Fitting an antibody to a helical face of an IS200-like domain

The surface covered here is a largely helical face, with an adjoining loop, on a transposase IS200-like domain-containing protein from Chryseobacterium. The binder is an antibody Fv.

Target sequence: MKKNIYPLEAECFYHIFNRGINSQKIFFNDRNYHYFIKLMESKLSSVVNIYAYCLLQNHFHILVKIKSEKEIRLIFPHKDTIEVSKIISQQFSNMFSSYTQAINKQLRKNRKII

Starting Fv: VH: EVQLVQSGAEVKKPGASVKVSCKASGYTFTRYTIYWVRQAPGQGLEWIGEIYPRSGDTNFNEKFKSRATLTVDTSTSTAYLELSSLRSEDTAVYYCAREGLPDYWGQGTLVTVSS VL: DIQMTQSPSSLSASVGDRVTITCKASQNINNLRAWFQQKPGKAPKGLIRSVDILASGVPSRFSGSGSGTDFTLTISSLQPEDFATYYCQQEDMLSSTFGQGTKVEIK

Backbone model:
Amino acid sequence: MKKNIYPLEAECFYHIFNRGINSQKIFFNDRNYHYFIKLMESKLSSVVNIYAYCLLQNHFHILVKIKSEKEIRLIFPHKDTIEVSKIISQQFSNMFSSYTQAINKQLRKNRKII
Amino acid sequence: EVQLVQSGAEVKKPGASVKVSCKASGYTFTRYTIYWVRQAPGQGLEWIGEIYPRSGDTNFNEKFKSRATLTVDTSTSTAYLELSSLRSEDTAVYYCAREGLPDYWGQGTLVTVSS
Amino acid sequence: DIQMTQSPSSLSASVGDRVTITCKASQNINNLRAWFQQKPGKAPKGLIRSVDILASGVPSRFSGSGSGTDFTLTISSLQPEDFATYYCQQEDMLSSTFGQGTKVEIK
């Protein structure tokens, strides 16, 4: 995935969104929506509080507030030499990478069946 | 405070069914996945399946797919595991858990299957 | 199906020791990887998720690491309350698997 994430600052609100290239689907079935939500709660919640989200077939919108630096340092005590902004951006990258890899695996299996 | 409180111990005969309840409190029930795990005496953890309370959609360990049913009642914030066609090897402590950071676990429900 | 193999199945250690438990998956998948602690008669307790994210309230002597098929739990200085059984977990979109467990006993 592309690494064009702007610096995300502690305790600030952000509207996170993405749209599939040429309106391509991001979510192909209900399990894809559920897995994306699971990744938000298990990975992204380490660095944000999630206020709202809207997941549509070809795009998504997520409203978050970044956690305080103090909270993030308690969750990642072994990353004390890494800037908090980099910890935050890495969790977003990890979440989207995990989703993309799962979808790519799903699409390869569907091609074999057909 | 997040809590998952499970129903009490059950004693069943082979061939019967059991339904274990898991009442959640202290958080938005529909936001988090509930999963079920069992542990036979002296044995490790075995994942049974999971349910998404908002939609009711489920995923199961193939071992249990034909016998296990997971449901929720969002009005009471309660999840249920029903296991049918019980055998003696189904004797175990059954746990519900809420996935997250951190996970929260129920206290466990002992189900004993004996003749 | 993904198989999870923990090493060792048991170990004996003293307070203050550095303890390392390894979990090996049969396939490399980018997914949720976690560690749980369980004491006799108690429900499991989540320690680490997503390889290295420490759960709230877990002491910093616990750490996770790993990549590919191999990941580890490390306790940097074993404390009396750390004698327990530890389980790794791996999950993907449709399923989840626990390792067989590692019992950490007092020497």
């Amino acid at each position: 995935m592309k690494k064009n994430i702007y610096p995300l600052e502690a305790e600030c609100f952000y509207h996170i969104f993405n749209r599939g290239i040429n309106s391509q689907k991001i979510f192909f079935n209900d399990r894809n929506y559920h897995y994306f939500i699971k990744l938000m709660e298990s990975k992204l919640s380490s660095v944000v509080n999630i206020y709202a989200y809207c997941l549509l077939q070809n795009h998504f919108h997520i409203l978050v507030k970044i956690k305080s630096e103090k909270e993030i340092r308690l969750i990642f005590p072994h990353k004390d030499t890494i800037e908090v902004s980099k910890i935050i951006s890495q969790q977003f990258s990890n979440m989207f990478s995990s989703y993309t890899q799962a979808i790519n695996k799903q699409l390869r299996k569907n091609r074999k069946i057909i | 405070e997040v809590q998952l409180v499970q129903s009490g111990a059950e004693v069943k005969k082979p061939g019967a069914s059991v339904k274990v309840s898991c009442k959640a409190s202290g958080y938005t029930f529909t936001r988090y996945t509930i999963y079920w795990v069992r542990q036979a005496p002296g044995q490790g953890l075995e994942w049974i399946g999971e349910i998404y309370p908002r939609s009711g959609d489920t995923n199961f360990n193939e071992k249990f797919k034909s016998r296990a049913t997971l449901t929720v009642d969002t009005s009471t914030s309660t999840a249920y595991l029903e296991l049918s066609s019980l055998r003696s090897e189904d004797t175990a402590v059954y746990y519900c858990a809420r996935e997250g950071l951190p996970d929260y676990w129920g206290q466990g429900t002992l189900v004993t299957v004996s003749s | 199906d993904i198989q999870m193999t923990q090493s060792p199945s048991s170990l004996s250690a003293s307070v203050g020791d550095r303890v390392t438990i390894t979990c090996k998956a049969s396939q490399n998948i980018n997914n949720l990887r976690a560690w749980f602690q369980q004491k006799p008669g108690k429900a499991p307790k989540g320690l680490i998720r997503s390889v290295d994210i420490l759960a709230s309230g877990v002491p910093s002597r616990f750490s996770g690491s790993g990549s590919g098929t191999d990941f580890t739990l490390t306790i940097s200085s074993l404390q009396p309350e750390d004698f327990a059984t530890y389980y790794c977990q791996q999950e993907d979109m449709l399923s989840s698997t626990f390792g067989q467990g590692t019992k950490v006993e007092i020497k």

Structures and binding changes alike come from computer prediction, not lab measurement. H: and L: mark the antibody's heavy and light chains, numbered sequentially, and unprefixed residues are the target's. Each variant is built on the incumbent, the best design so far, and compared with it.

Q: Do H:p.Tyr52Phe and H:p.Glu99Asn strengthen binding?

A: No, predicted binding stays about the same, and the incumbent stands. In CDR-H2, the ring still rests on His34, trading Lys38 for Arg31. In CDR-H3, H:Asn99 gives up a salt bridge to Lys38, which appears dispensable here.

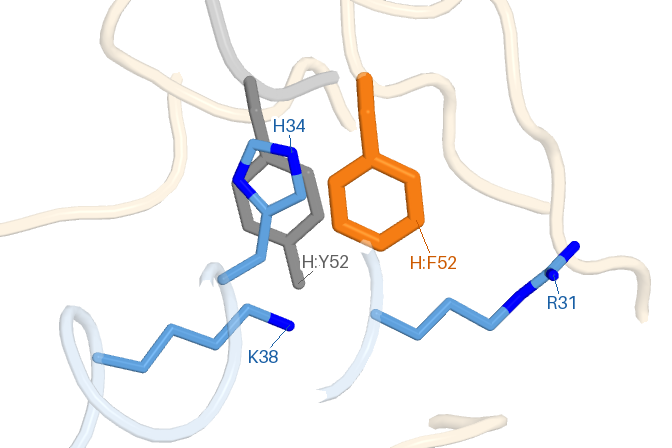
H:p.Tyr52Phe beside Arg31, His34 and Lys38, with the old side chain gray, the new one orange and target residues blue. Here and below, any dashes link polar atoms that lie close in one sampled model; the description keeps to bonds found in a majority of the models.

Q: Briefly: H:p.Tyr52Ile with L:p.Ser50Phe, and binding?

A: They impair it in the model. H:Ile52 touches Asp30, Arg31 and His34 but leaves Lys38, while CDR-L2's bulkier L:Phe50 presses on Glu41 and Ser42. The antibody shifts, breaking the salt bridges from H:Arg31 to Glu41 and H:Glu50 to Lys38.

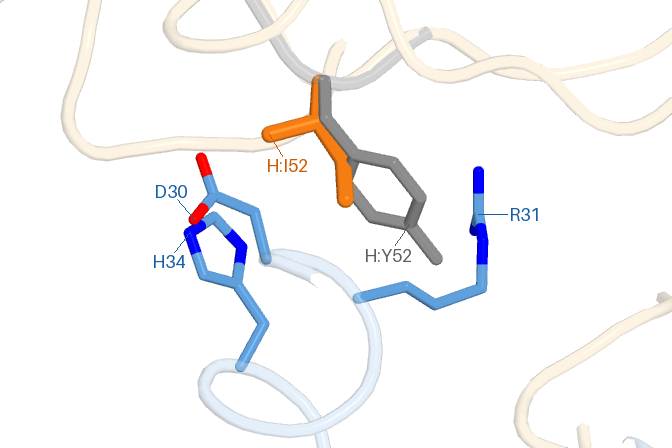
H:p.Tyr52Ile near Asp30, Arg31 and His34, with the old binder overlaid on the new pose.

Q: What is the net effect of H:p.Tyr52Leu with L:p.Ile53Leu?

A: A net loss in predicted binding. H:Leu52 keeps His34 but loses Lys38, and in CDR-L2, L:Leu53 keeps Ser46 but loses Phe76. Both remain hydrophobic, so shape may matter.

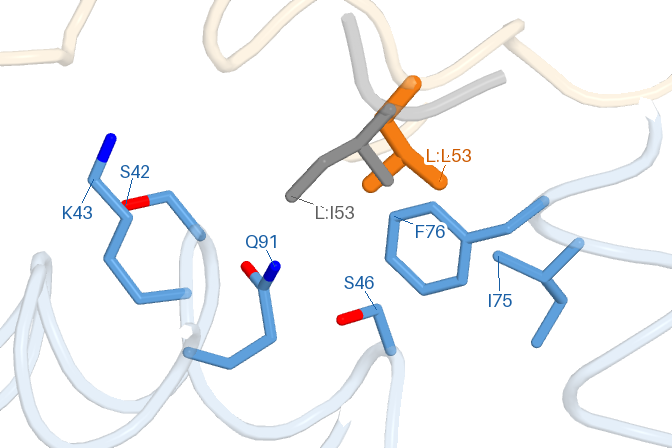
L:p.Ile53Leu near Ser46, Ile75 and Phe76.

Q: Could L:p.Asp92Trp, L:p.Met93Glu and L:p.Leu94Ile cost the binder some grip?

A: Yes, the predicted grip loosens sharply, and no reliable placement emerges. In CDR-L3, L:Met93 had nestled against Arg31, Tyr35 and Ala102, and L:Leu94 against Arg31. A charge in methionine's place, beside a large new ring, may fit poorly.

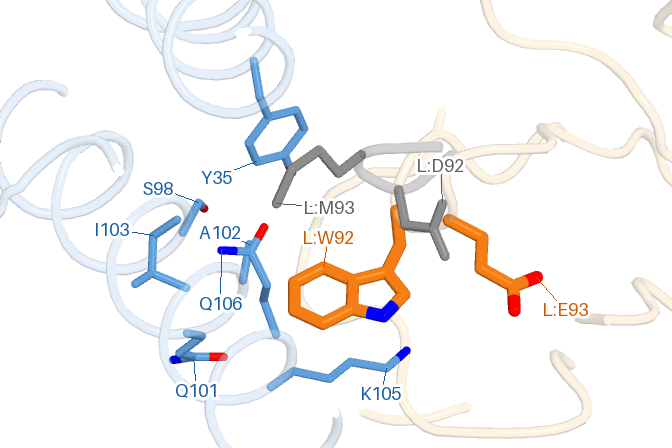
L:p.Met93Glu and L:p.Asp92Trp near Tyr35, Ala102 and Lys105, overlaid on the earlier design's pose.

Q: Do H:p.Tyr52Ser, H:p.Leu101Ser and L:p.Met93His strengthen binding?

A: No, predicted binding gets weaker. H:Ser52 hydrogen-bonds to Asp30 instead of covering His34 and Lys38, and CDR-H3's H:Ser101 abandons Ser42 and Ser46. L:His93 adds hydrogen bonds to Arg31 and Ala102, but the pose moves, and these apparently cannot repay the lost packing.

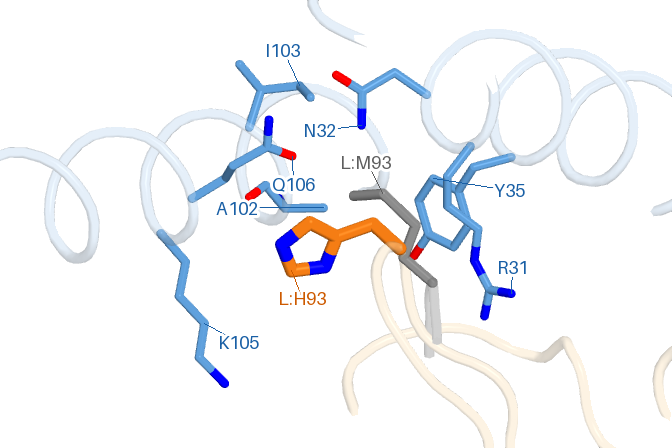
L:p.Met93His among Arg31, Tyr35, Ala102 and Gln106.

Q: Briefly: H:p.Arg31Tyr, L:p.Leu32Tyr and L:p.Met93Tyr, and binding?

A: They severely impair predicted binding, leaving the pose uncertain. CDR-H1 loses the charge that paired with Glu41, while rings replace L:Met93 and CDR-L1's L:Leu32, which lay against Lys38, Leu39, Ser42 and Lys43. Crowding is a plausible cause.

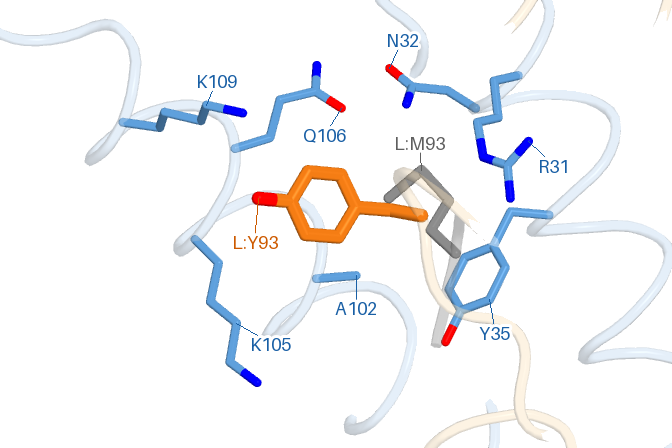
L:p.Met93Tyr near Arg31, Tyr35 and Ala102.

Q: What is the net effect of H:p.Leu101Arg with L:p.Leu32Met?

A: No net effect is predicted, so neither is kept. H:Arg101 preserves the packing on Ser42 and Ser46 and adds a hydrogen bond to Ser45. L:Met32 holds Leu39 and Ser42 but releases Lys38 and Lys43. Flexible side chains seem tolerated at both sites.

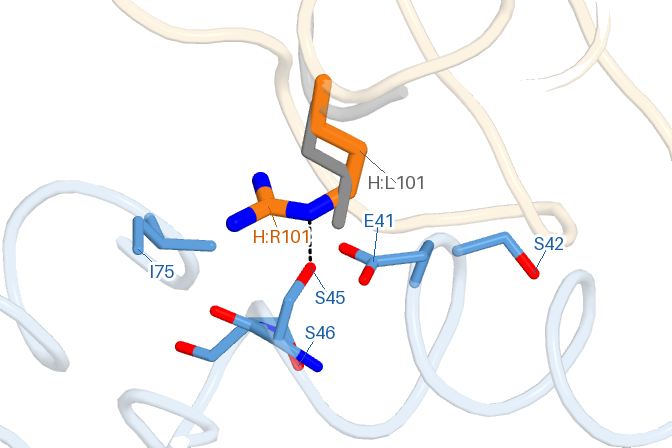
H:p.Leu101Arg beside Ser42, Ser45 and Ser46.

Q: Could H:p.Arg31Lys with L:p.Leu32Trp cost the binder some grip?

A: Yes, the modelled grip loosens greatly. Neither new residue keeps a stable contact: lysine fails to reproduce the Glu41 bridge despite its charge, and tryptophan loses leucine's packing around Leu39. Like tyrosine, it may be too large there.

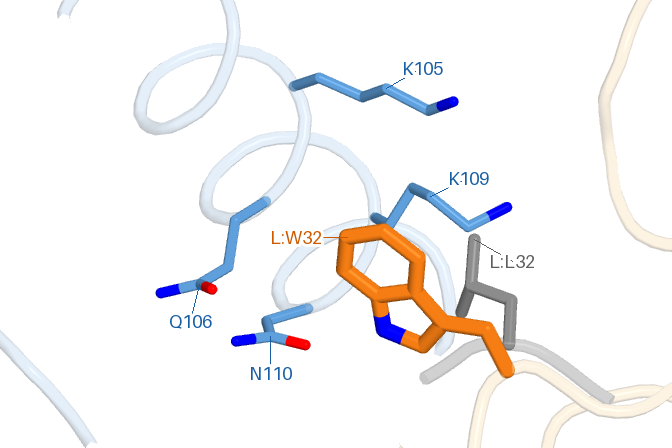
L:p.Leu32Trp with Lys105, Gln106 and Lys109, the old binder overlaid on the new pose.

Q: Do H:p.Tyr52Asn and H:p.Ser55Gln strengthen binding?

A: No, predicted binding gets much weaker. H:Asn52 merely grazes Asp30, and its CDR-H2 neighbor H:Gln55 trades a hydrogen bond with His34 for one with Asp30's backbone as the antibody shifts. Only the phenylalanine variant has held level at H:52, suggesting that a ring helps seat this loop.

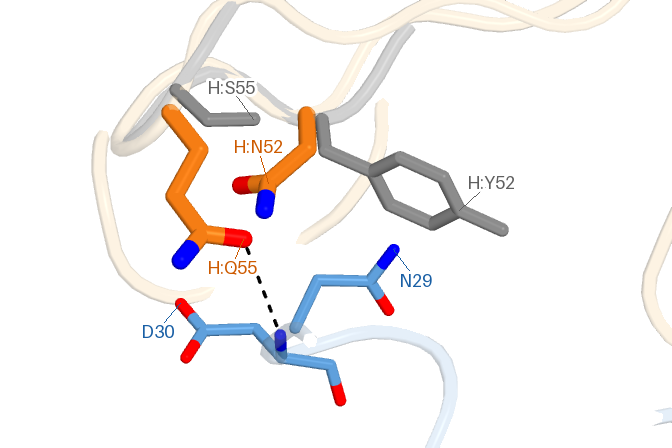
H:p.Ser55Gln and H:p.Tyr52Asn near Asn29 and Asp30, with the old binder overlaid on the new pose.

Q: Briefly: H:p.Glu50Gln with H:p.Thr58Ile, and binding?

A: They are predicted to impair it. Both CDR-H2 positions disengage: neutral H:Gln50 cannot form the salt bridge to Lys38, and H:Ile58 loses a backbone hydrogen bond to Arg31. Either loss could contribute.

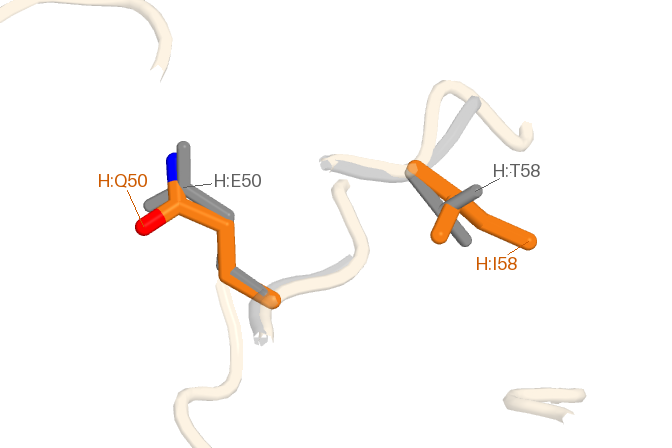
H:p.Thr58Ile and H:p.Glu50Gln, with the old binder overlaid on the new pose and no target residue close enough to draw.

Q: What is the net effect of H:p.Arg54His with L:p.Leu54Ile?

A: A net loss in computed binding. In CDR-H2, an arginine that only brushed Tyr53 becomes a histidine hydrogen-bonded to His34. In CDR-L2, L:Ile54 retains the backbone bond with Ile75 and the packing on Pro77. These contacts do not explain the decline.

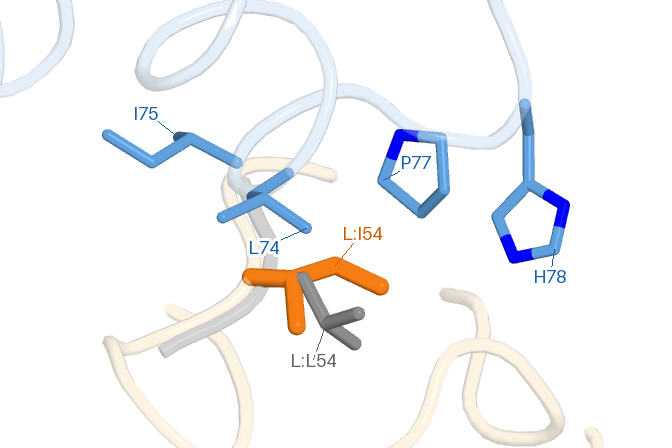
L:p.Leu54Ile beside Ile75 and Pro77.

Q: Could H:p.Arg31Leu, L:p.Ser50His and L:p.Leu54Ile cost the binder some grip?

A: Yes, the predicted grip loosens drastically. Uncharged H:Leu31 hardly reaches Glu41, while L:Ile54 stays on Ile75 and Pro77. L:His50 engages Ser42 and Lys43, but L:Leu32 slips off Leu39 and Lys43, and L:Asp52 loses its bridge to Lys79. The larger histidine may displace its neighbors.

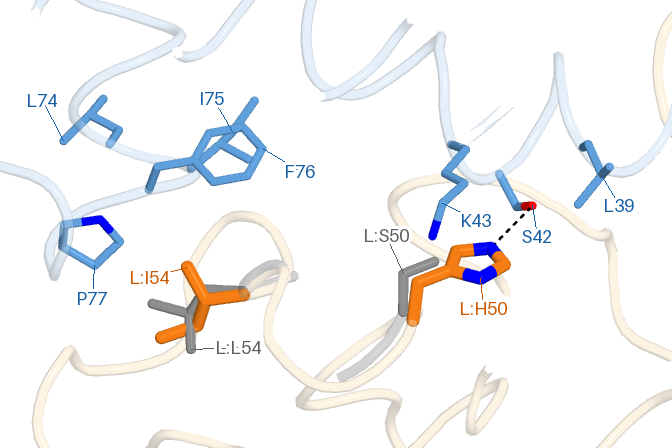
L:p.Leu54Ile and L:p.Ser50His near Ser42, Lys43, Ile75 and Pro77.

Q: Do H:p.Ser55Thr and L:p.Leu94Asp strengthen binding?

A: Yes, predicted binding strengthens, and this variant becomes the incumbent. L:Asp94 turns simple packing on Arg31 into a salt bridge. H:Thr55 drops the hydrogen bond to His34, but H:Thr33 gains one, and H:Asp57 no longer sits close to the like-charged Asp30. Better charge matching may explain the gain, though neither mutation is tested alone.

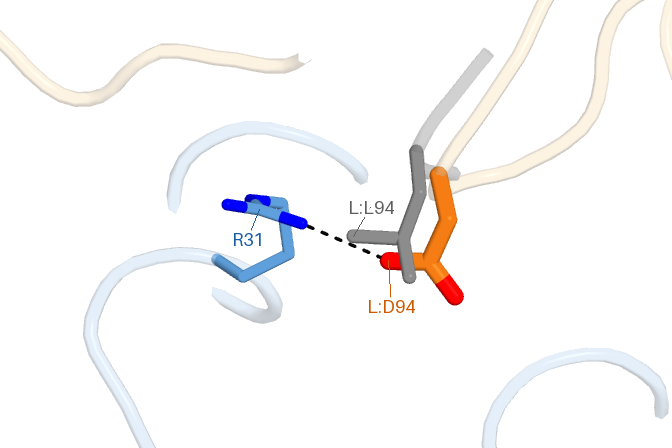
L:p.Leu94Asp beside Arg31.

Q: Briefly: L:p.Ile53Phe with L:p.Leu54Asp, and binding?

A: They impair modelled binding. L:Phe53 keeps Phe76 but loses Ser46, and L:Asp54 forfeits both the backbone bond with Ile75 and the packing on Pro77. This hydrophobic stretch probably makes a poor home for a carboxylate.

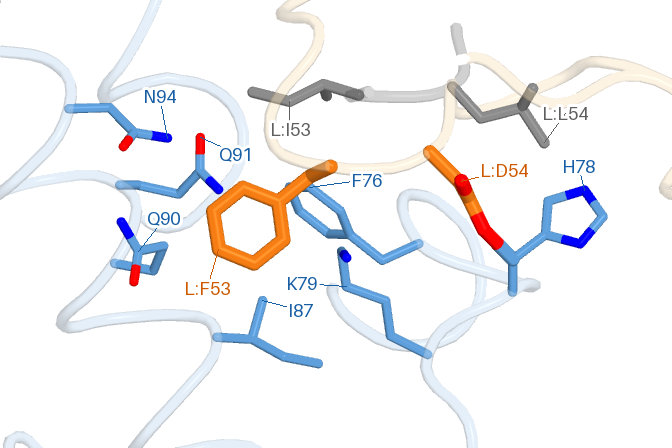
L:p.Ile53Phe and L:p.Leu54Asp near Phe76, His78 and Lys79, with the old binder overlaid on the new pose.

Q: What is the net effect of H:p.Glu50Ser with L:p.Ser50Gly?

A: A net loss in predicted binding. H:Ser50 loses the Lys38 salt bridge, as glutamine did. In this incumbent L:Ser50 hydrogen-bonds to Lys43, and glycine removes that link too. Both lysines seem to favor polar partners that can reach them.

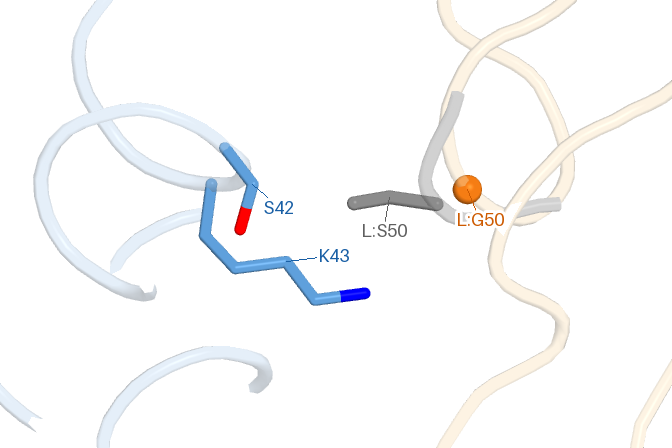
L:p.Ser50Gly beside Ser42 and Lys43.

Q: Could H:p.Thr33Phe, H:p.Asp57Tyr and L:p.Asn31Asp cost the binder some grip?

A: No, the predicted grip tightens, and all three join the incumbent. In CDR-H1, H:Phe33 swaps a hydrogen bond to His34 for packing across His34, Ile37 and Lys38. In CDR-H2, H:Tyr57 gives up a salt bridge to Arg31 and a hydrogen bond to His34 to lie along Asp30, Arg31 and His34. In CDR-L1, a previously marginal position gains a salt bridge to Lys43 and a hydrogen bond to Ser98. Together these apparently outweigh the losses, which include H:Arg31's bridge to Glu41.

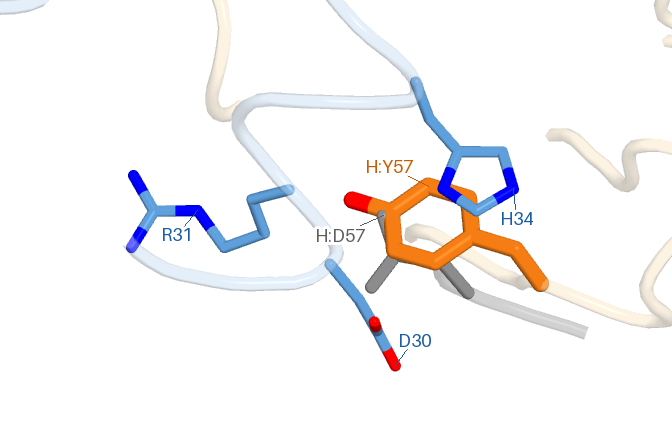
H:p.Asp57Tyr beside Asp30, Arg31 and His34.

Q: Do H:p.Glu99Asp, H:p.Leu101Phe and L:p.Asn30Asp strengthen binding?

A: No, predicted binding stays about the same, and the incumbent remains. The shorter H:Asp99 loses Lys38, while H:Phe101 trades Ser46 for Ile75 and a backbone hydrogen bond to Glu41. In CDR-L1, L:Asp30 finds no lasting partner where asparagine had only skimmed Tyr35.

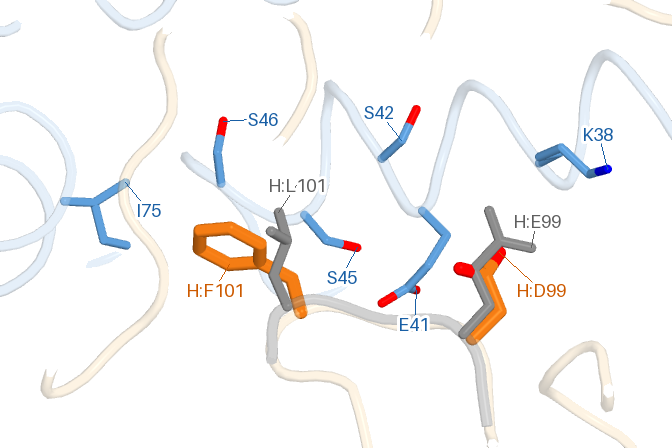
H:p.Leu101Phe and H:p.Glu99Asp near Lys38, Glu41, Ser46 and Ile75.

The best design overall carries H:p.Thr33Phe, H:p.Ser55Thr, H:p.Asp57Tyr, L:p.Asn31Asp and L:p.Leu94Asp. It is predicted to bind better than the starting Fv, with a confidently modelled interface.

Final Fv: VH: EVQLVQSGAEVKKPGASVKVSCKASGYTFTRYFIYWVRQAPGQGLEWIGEIYPRTGYTNFNEKFKSRATLTVDTSTSTAYLELSSLRSEDTAVYYCAREGLPDYWGQGTLVTVSS VL: DIQMTQSPSSLSASVGDRVTITCKASQNINDLRAWFQQKPGKAPKGLIRSVDILASGVPSRFSGSGSGTDFTLTISSLQPEDFATYYCQQEDMDSSTFGQGTKVEIK

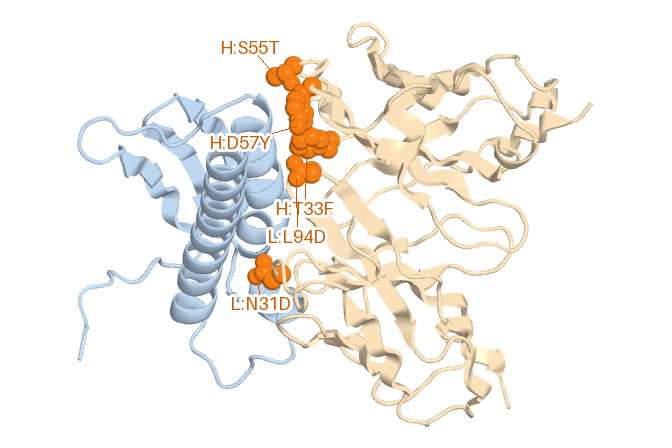
The final complex, with the target pale blue, the binder pale orange and side chains that differ from the start as orange spheres.

What does this target want? Because the mutations come in groups, each position's role is an inference. The predictions favor acids facing its basic residues: L:Asp94 at Arg31, H:Glu50 at Lys38, L:Asp31 at Lys43 and L:Asp52 at Lys79. They also favor aromatic rings at H:33, H:52 and H:57 around His34. Aliphatic side chains suit the remaining packing, with L:Leu32 at Tyr35 and Leu39, L:Met93 at Tyr35 and Ala102, and L:Ile53 and L:Leu54 along Ile75 to Pro77. H:99 and H:101 look more forgiving, although the variant with serine at H:101 fares worse.

The predictions argue against large rings at L:32 or L:93, replacing the small, polar L:Ser50, neutralizing H:Glu50 and removing the ring at H:52. They also favor keeping H:Arg31: every variant that replaces it fares far worse, even though in the final model it bonds to Ile50's backbone instead of bridging to Glu41.